# Side-chain swaps in a nanobody against Ciona ABHD10

Target, mitochondrial palmitoyl-protein thioesterase ABHD10 from Ciona (possibly one domain): MNGLKYLRRPEKPSLAYIKTEGKSQPGIMFLPGFMSTMNGQKALALEQFSKKSGCSYVRFDYSGTAESTSEGYIYKIKDWVHDGIDVFNELTTGPQVLVGSSMGAFIMLHIAKRFPERVLGMVGIAPSFSFLQYMHNVQRIYNDDTASSREGFGESTRSM

Starting nanobody: EVQLVESGGGVVQPGGSLRLSCAASGSVSSNNVMAWYRQAPGKQRELVALIFSDGSSNSADSVKGRFTISRVNAKDTVYLQMNSLRPEDTALYYCYMINFRGPYFQPYWGQGTLVTVSS

Here is the predicted structure of the unmutated complex.
Amino acid sequence: MNGLKYLRRPEKPSLAYIKTEGKSQPGIMFLPGFMSTMNGQKALALEQFSKKSGCSYVRFDYSGTAESTSEGYIYKIKDWVHDGIDVFNELTTGPQVLVGSSMGAFIMLHIAKRFPERVLGMVGIAPSFSFLQYMHNVQRIYNDDTASSREGFGESTRSM
Amino acid sequence: EVQLVESGGGVVQPGGSLRLSCAASGSVSSNNVMAWYRQAPGKQRELVALIFSDGSSNSADSVKGRFTISRVNAKDTVYLQMNSLRPEDTALYYCYMINFRGPYFQPYWGQGTLVTVSS
Repeated sequence: MNGLKYLRRPEKPSLAYIKTEGKSQPGIMFLPGFMSTMNGQKALALEQFSKKSGCSYVRFDYSGTAESTSEGYIYKIKDWVHDGIDVFNELTTGPQVLVGSSMGAFIMLHIAKRFPERVLGMVGIAPSFSFLQYMHNVQRIYNDDTASSREGFGESTRSM
Repeated sequence: EVQLVESGGGVVQPGGSLRLSCAASGSVSSNNVMAWYRQAPGKQRELVALIFSDGSSNSADSVKGRFTISRVNAKDTVYLQMNSLRPEDTALYYCYMINFRGPYFQPYWGQGTLVTVSS
């Protein structure tokens, strides 16, 4: 894999990433949508733009997805926000424009809240059905869990 | 622990069709997402299509209109119908599943099935 690297994190899964070096400001960080990868069509188009523009660019896979998987790990969906923050903090410097696709747009907002002086702009690509379907499933899981004792994943002792 | 077994790969001429299948076995949760990814020679894996346990689905733009993902929950099996195949569709096709358990999930990968589109 050309350019594939791993961000190792204490007591967290490693994150696969690819960085394009550049000196023009601002740099660009891409946040993939649900189940998409750092090698999706949008992510690769931005890579070509960053090379032509001379700005730095980083793309990555969230923990538990694509190249960011490890045998035996049990992942948490909420950790994807932390993955985005870790990539921003560890793999970018200076001012950034964040580009978030679908679910990535949600995560982008969390990064901007934490680093308001470094995030110069945000581009949200229209949510795909994947993000909306994911949120629907998560909401269903949480609704089931608040009404029952823990027996298993989304399958409580409640009659529903 | 879930095992995924793909089948249906092969060699086909441009414009042809193939149907891939992937059977999941083991502790499959009722809330899961199944998907197909592909990896062309010298490239990294990319998402092709995904399908939720309720049957809602989506495909990557590059295959929209040509590939259709479907599933049969009683068999824990996902299918990928590939029509109007092109040489750029040549790749190893991987079945993938995310099993959700409350706030946690575990990903599983199949071993891959090779699709070659050549004249």

Numbering ran sequentially along each chain, not by an antibody scheme. All structures and outcomes here were computed predictions, not experimental measurements.

The site centered on target loop residues Phe34 to Thr37 and a second stretch, Ile74 to Trp80. Binder Val33, Leu47, Leu50, Tyr96 and Ile98 surrounded target Met35, while framework residues Tyr37 and Arg45 hydrogen-bonded to that loop. The binder's CDR3 lay along the second stretch, with Phe105 reaching target Trp80.

## Step 1: Position 54

The CDR2 swap p.Asp54Ser was predicted to be tolerated, with no clear gain. Neither aspartate nor serine kept a stable contact with the target, which probably explained why removing the charge mattered little. The starting design was retained.

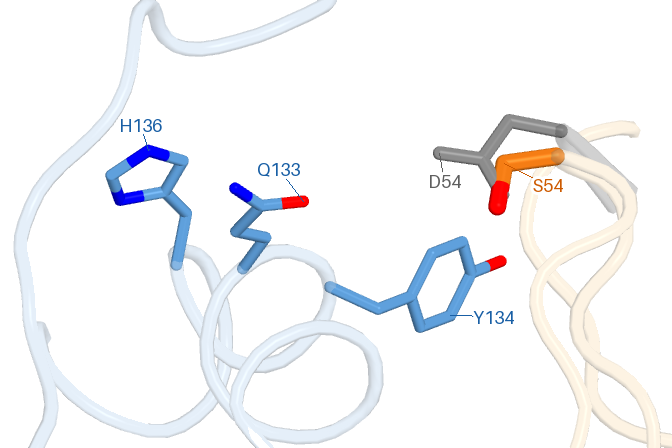
The p.Asp54Ser swap, with the old side chain gray, the new one orange, and target Gln133, Tyr134 and His136 blue. The close-ups each come from a single predicted structure, whose polar contacts are dashed; some don't hold up in repeat predictions, and the text doesn't count them.

## Step 2: Positions 57, 100, 101 and 104

Together, p.Ser57Gly, p.Phe100Met, p.Arg101Tyr and p.Tyr104Met were predicted to weaken binding greatly. In CDR3, Phe100 had rested against target Ile77, Arg101 against target Phe153, and Tyr104 against target Ile74 and Lys76. Binder Ser57 had been peripheral. The variant could not be placed reliably, and no single swap could be blamed.

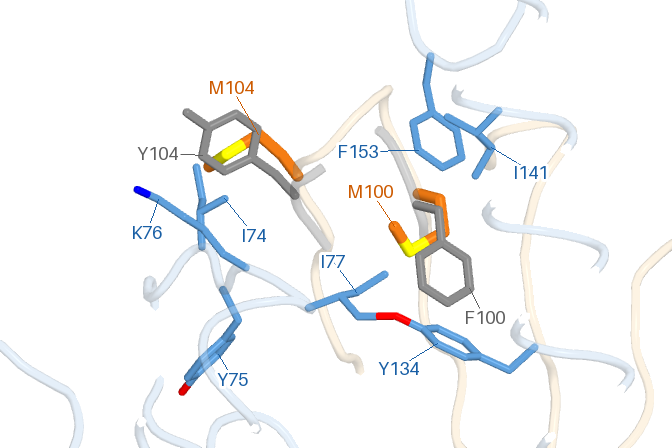
Swaps p.Tyr104Met and p.Phe100Met overlaid on the earlier pose, near target Ile74, Lys76 and Ile77.

## Step 3: Positions 29, 52, 58 and 107

The set p.Ser29Tyr, p.Phe52Trp, p.Asn58Lys and p.Pro107Phe was strongly disfavored by the calculation. Binder Phe52 had contacted target Phe34 and Asn137, and binder Pro107 had met target Tyr75; the other positions made little or no contact. Larger rings may have crowded the interface, but no dependable pose emerged to show this.

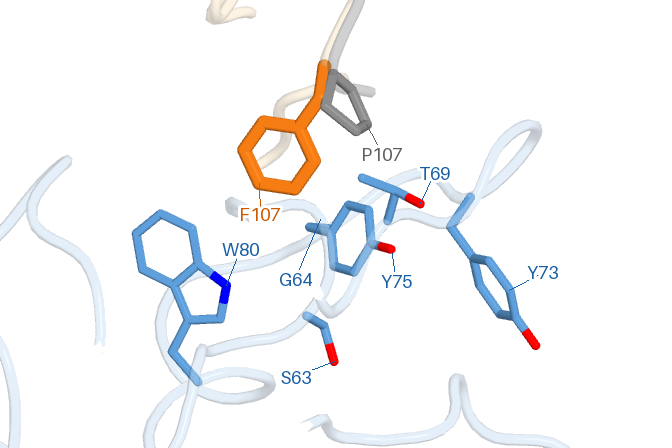
The p.Pro107Phe swap beside target Gly64, Thr69 and Tyr75.

## Step 4: Positions 30, 35, 56 and 101

With p.Ser30His, p.Ala35Val, p.Ser56Asp and p.Arg101Val, the nanobody was predicted to bind far worse. Its Ser56 had touched target Gln133, its Arg101 had met target Phe153, and its Ala35 had grazed target Met35. The new placement was uncertain, leaving the loss unexplained.

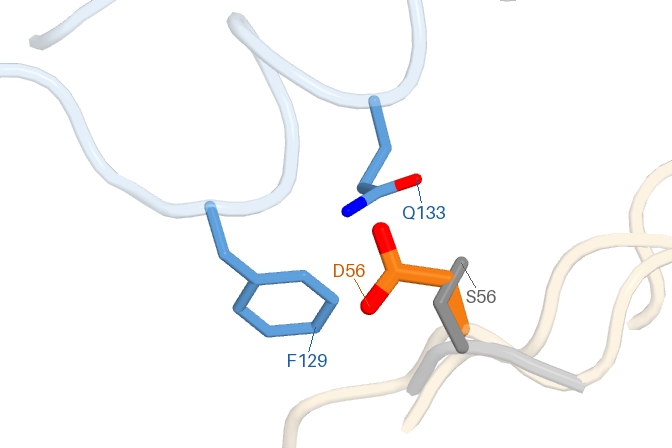
The p.Ser56Asp swap overlaid on the earlier pose, near target Phe129 and Gln133.

## Step 5: Positions 96, 102, 104 and 107

Combining p.Tyr96His, p.Gly102Arg, p.Tyr104Asn and p.Pro107Arg was predicted to be severely damaging. These CDR3 swaps replaced side chains that had lain against target Met35, Ile74, Tyr75 and Lys76. Added positive charge near that lysine might have contributed, although the model settled on no reliable complex.

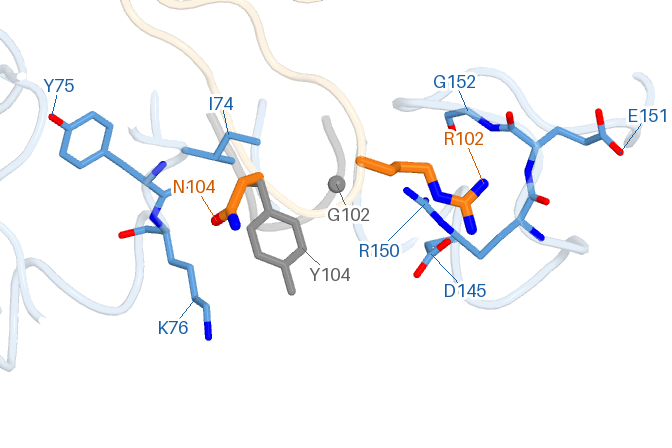
Swaps p.Tyr104Asn and p.Gly102Arg superimposed on the earlier pose, with target Ile74, Lys76 and Arg150.

## Step 6: Position 98

The swap p.Ile98Met was predicted to strengthen binding. At this CDR3 position, isoleucine had contacted target Met35, whereas methionine also reached target Phe34 and Trp80. Its longer, unbranched chain probably filled the hydrophobic space between the two target stretches better. Although binder Leu47 lost contact with target Met35, this became the best design so far.

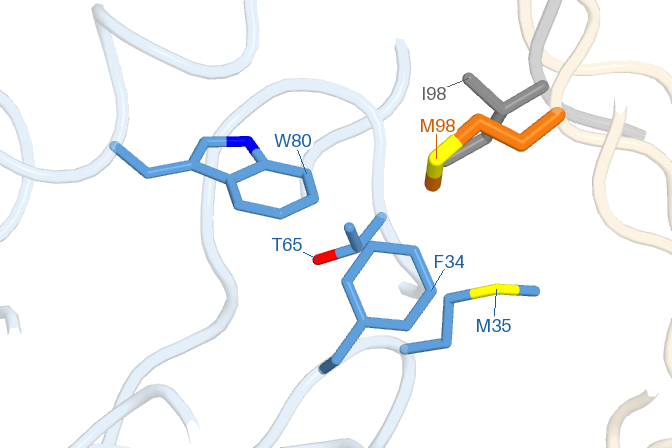
The p.Ile98Met swap among target Phe34, Met35, Thr65 and Trp80.

## Step 7: Position 57

Predicted binding was essentially unchanged by p.Ser57Thr. The CDR2 serine had only brushed target Ser130, and threonine made no lasting contact, so its extra methyl group apparently had nothing to cover. The swap was not kept.

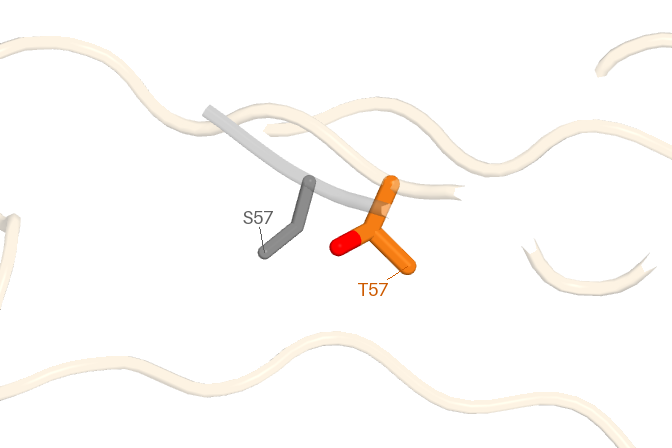
The p.Ser57Thr swap, with no target residue close enough to draw.

## Step 8: Position 104

On its own, p.Tyr104Arg was predicted to weaken binding sharply. The tyrosine had lain across target Ile74 and Lys76, and with arginine no trustworthy pose remained. A plausible reason was that a positive side chain suited neither the hydrophobic isoleucine nor the like-charged lysine.

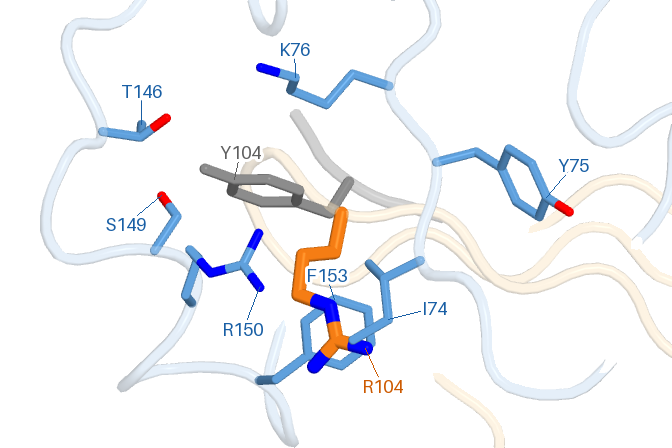
The p.Tyr104Arg swap overlaid on the earlier pose, near target Ile74, Lys76 and Arg150.

## Step 9: Position 105

The swap p.Phe105Val was heavily disfavored by the calculation. Valine preserved the backbone hydrogen bond to target Tyr75 and still touched target Tyr75, Ile77 and Trp80, but no longer reached target Gly64 or Lys76. This suggested that the spot needed the ring's broad surface, which a small hydrophobic side chain could not supply.

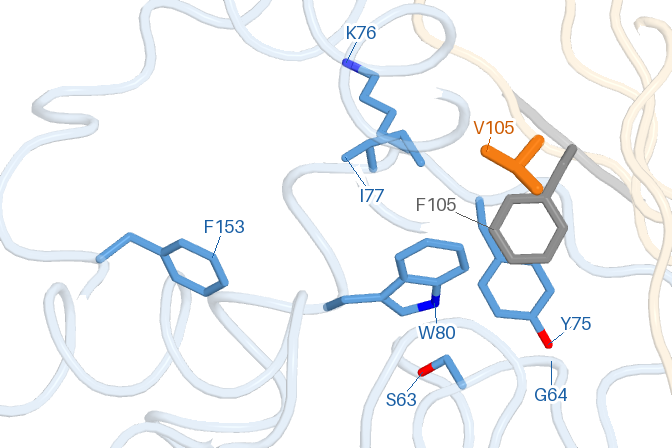
The p.Phe105Val swap among target Gly64, Tyr75, Lys76, Ile77 and Trp80.

## Step 10: Positions 54, 96, 103 and 104

The combination p.Asp54Ser, p.Tyr96Asn, p.Pro103Glu and p.Tyr104Ser was predicted to be advantageous and became the best design so far. Binder Pro103 had touched target Ser149; glutamate instead formed a salt bridge with target Lys76. Binder Ser54, Asn96 and Ser104 made only glancing contacts, and position 96 lost its hydrogen bond to the backbone of target Gly64.

The pose shifted, bringing binder Pro107 onto target Gly64 and binder Trp109 onto target Ala66, while binder Met98 left target Phe34. Charge pairing may have offset the lost contacts, but its contribution was not isolated.

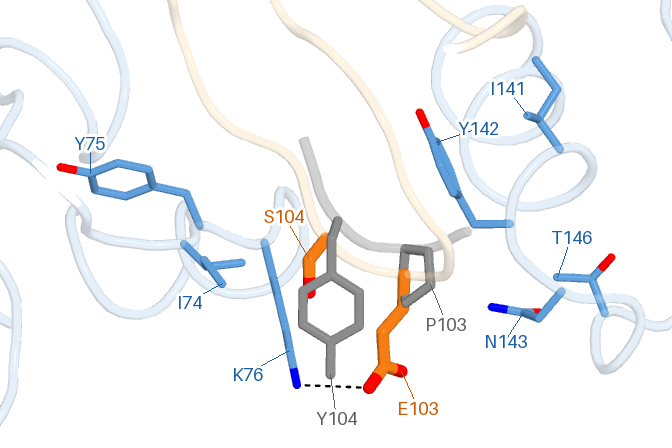
Swaps p.Pro103Glu and p.Tyr104Ser beside target Ile74, Tyr75 and Lys76.

## Step 11: Positions 54, 103, 104 and 107

A variant carrying p.Ser54Asp, p.Glu103Pro, p.Ser104Tyr and p.Pro107Gln was predicted to bind worse. The salt bridge to target Lys76 disappeared, and binder Gln107 traded packing against target Gly64, Thr69 and Tyr75 for a hydrogen bond to the glycine's backbone. In the shifted pose, binder Asp54 hydrogen-bonded to target Gln133 and Asn137, and binder Tyr104 made broad contact. Those gains apparently did not repay the losses.

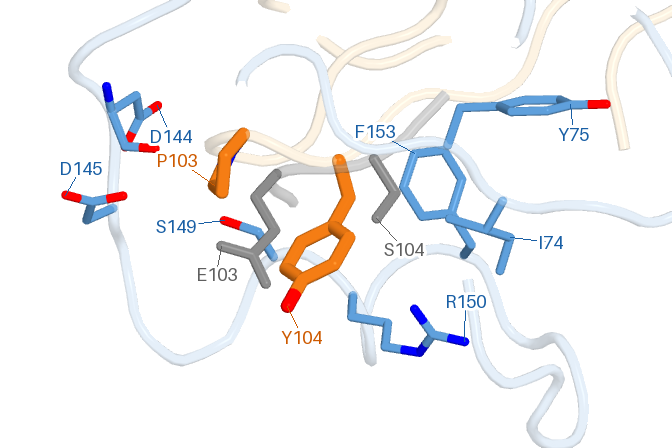
Swaps p.Glu103Pro and p.Ser104Tyr with target Ile74, Asp144, Asp145 and Phe153.

## Step 12: Positions 33, 54, 58 and 104

Introduced together, p.Val33Ala, p.Ser54Trp, p.Asn58Gly and p.Ser104Leu were predicted to be highly damaging. Binder Val33 had sat against target Met35, while the other positions only skimmed the surface. Trimming the valine could have loosened that hydrophobic cluster, though without a credible pose this remained conjecture.

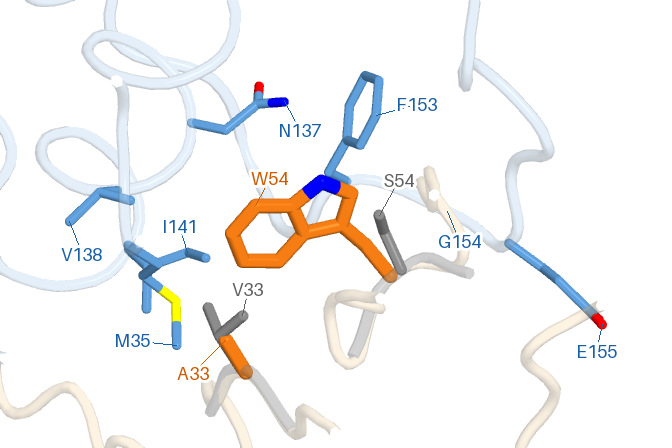
Swaps p.Ser54Trp and p.Val33Ala overlaid on the earlier pose, with target Met35, Asn137 and Glu155.

## Step 13: Positions 28, 56, 104 and 107

The group p.Val28Ile, p.Ser56Arg, p.Ser104Leu and p.Pro107Val was favored by the calculation and carried forward. Binder Leu104 settled against target Ile74 and Lys76, plausibly matching their hydrocarbon surfaces better than serine. Binder Val107 kept proline's partners, Arg56 reached target Ser149, and binder Ile28 made no steady contact.

As the pose shifted, binder Met98 regained target Phe34, binder Glu103 formed a backbone hydrogen bond with target Ile77, and binder Phe105 left target Gly64. No swap could be credited alone.

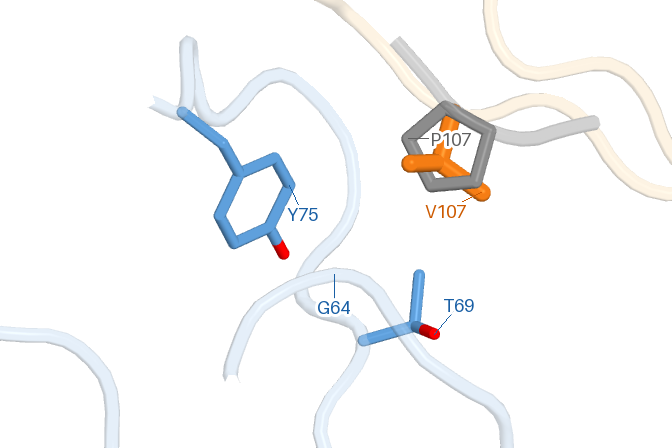
The p.Pro107Val swap against target Gly64, Thr69 and Tyr75.

## Step 14: Positions 52, 56, 100 and 104

After p.Phe52Tyr, p.Arg56Gln, p.Phe100Met and p.Leu104Ile, the nanobody was predicted to bind much worse. Every replaced residue had made contact, including binder Phe52 with target Phe34 and binder Phe100 with target Ile77 and Ile141. Side-chain shape may have mattered at these hydrophobic spots, but the variant's pose was too uncertain to tell.

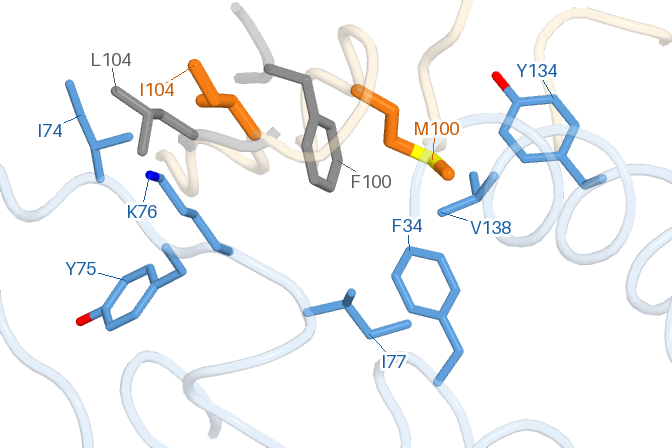
Swaps p.Leu104Ile and p.Phe100Met near target Ile74, Lys76 and Ile77.

## Step 15: Positions 33, 54, 102 and 105

Jointly, p.Val33Phe, p.Ser54Trp, p.Gly102Phe and p.Phe105Met were predicted to weaken binding greatly. Binder Val33 had fitted against target Phe34 and Met35, and binder Phe105 against target Tyr75 to Ile77 and Trp80. Losing the ring echoed step 9, although added bulk elsewhere could also have hurt. No reliable pose distinguished these explanations.

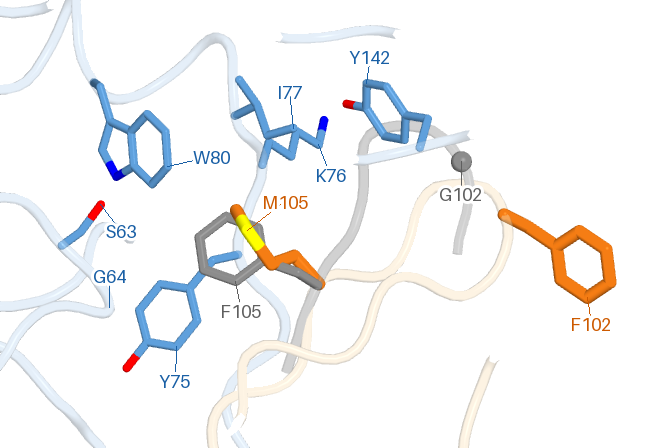
Swaps p.Phe105Met and p.Gly102Phe superimposed on the earlier pose, with target Tyr75, Trp80 and Tyr142.

## The final design and what the target favored

The best design overall came from step 13: EVQLVESGGGVVQPGGSLRLSCAASGSISSNNVMAWYRQAPGKQRELVALIFSSGRSNSADSVKGRFTISRVNAKDTVYLQMNSLRPEDTALYYCNMMNFRGELFQVYWGQGTLVTVSS

It carried p.Val28Ile, p.Asp54Ser, p.Ser56Arg, p.Tyr96Asn, p.Ile98Met, p.Pro103Glu, p.Tyr104Leu and p.Pro107Val. It was predicted to bind far better than the starting nanobody, through a confidently modelled interface.

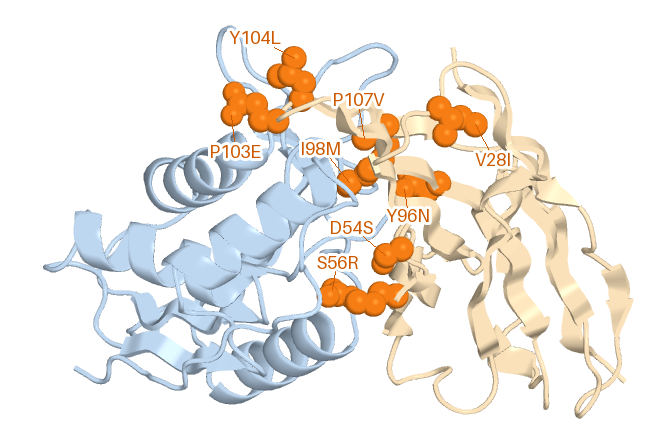
The final complex, with the target pale blue, the binder pale orange, and side chains differing from the start as orange spheres.

The predictions favored a hydrophobic enclosure for target Phe34 and Met35, built from binder Val33, Leu47, Leu50, Phe52 and a flexible Met98, the only gain traced to a single swap. Binder Tyr37, Gln44 and Arg45 added polar contacts but were never varied.

Along target Ile74 to Trp80, the favored CDR3 combined backbone hydrogen bonds with a large aromatic residue, Phe105. With less certainty, because they were varied in groups, the predictions also favored binder Phe100, Glu103, Leu104 and a compact nonpolar residue at 107. The glutamate's salt bridge was not among the final contacts, so the value of its charge remained unclear.

The clearest things to avoid were a small side chain at binder position 105 and arginine at 104, beside target Lys76. Sets that resized binder Val33 or replaced its Phe52 or Phe100 were also disfavored, while modest swaps at its peripheral positions 54 and 57 made little predicted difference.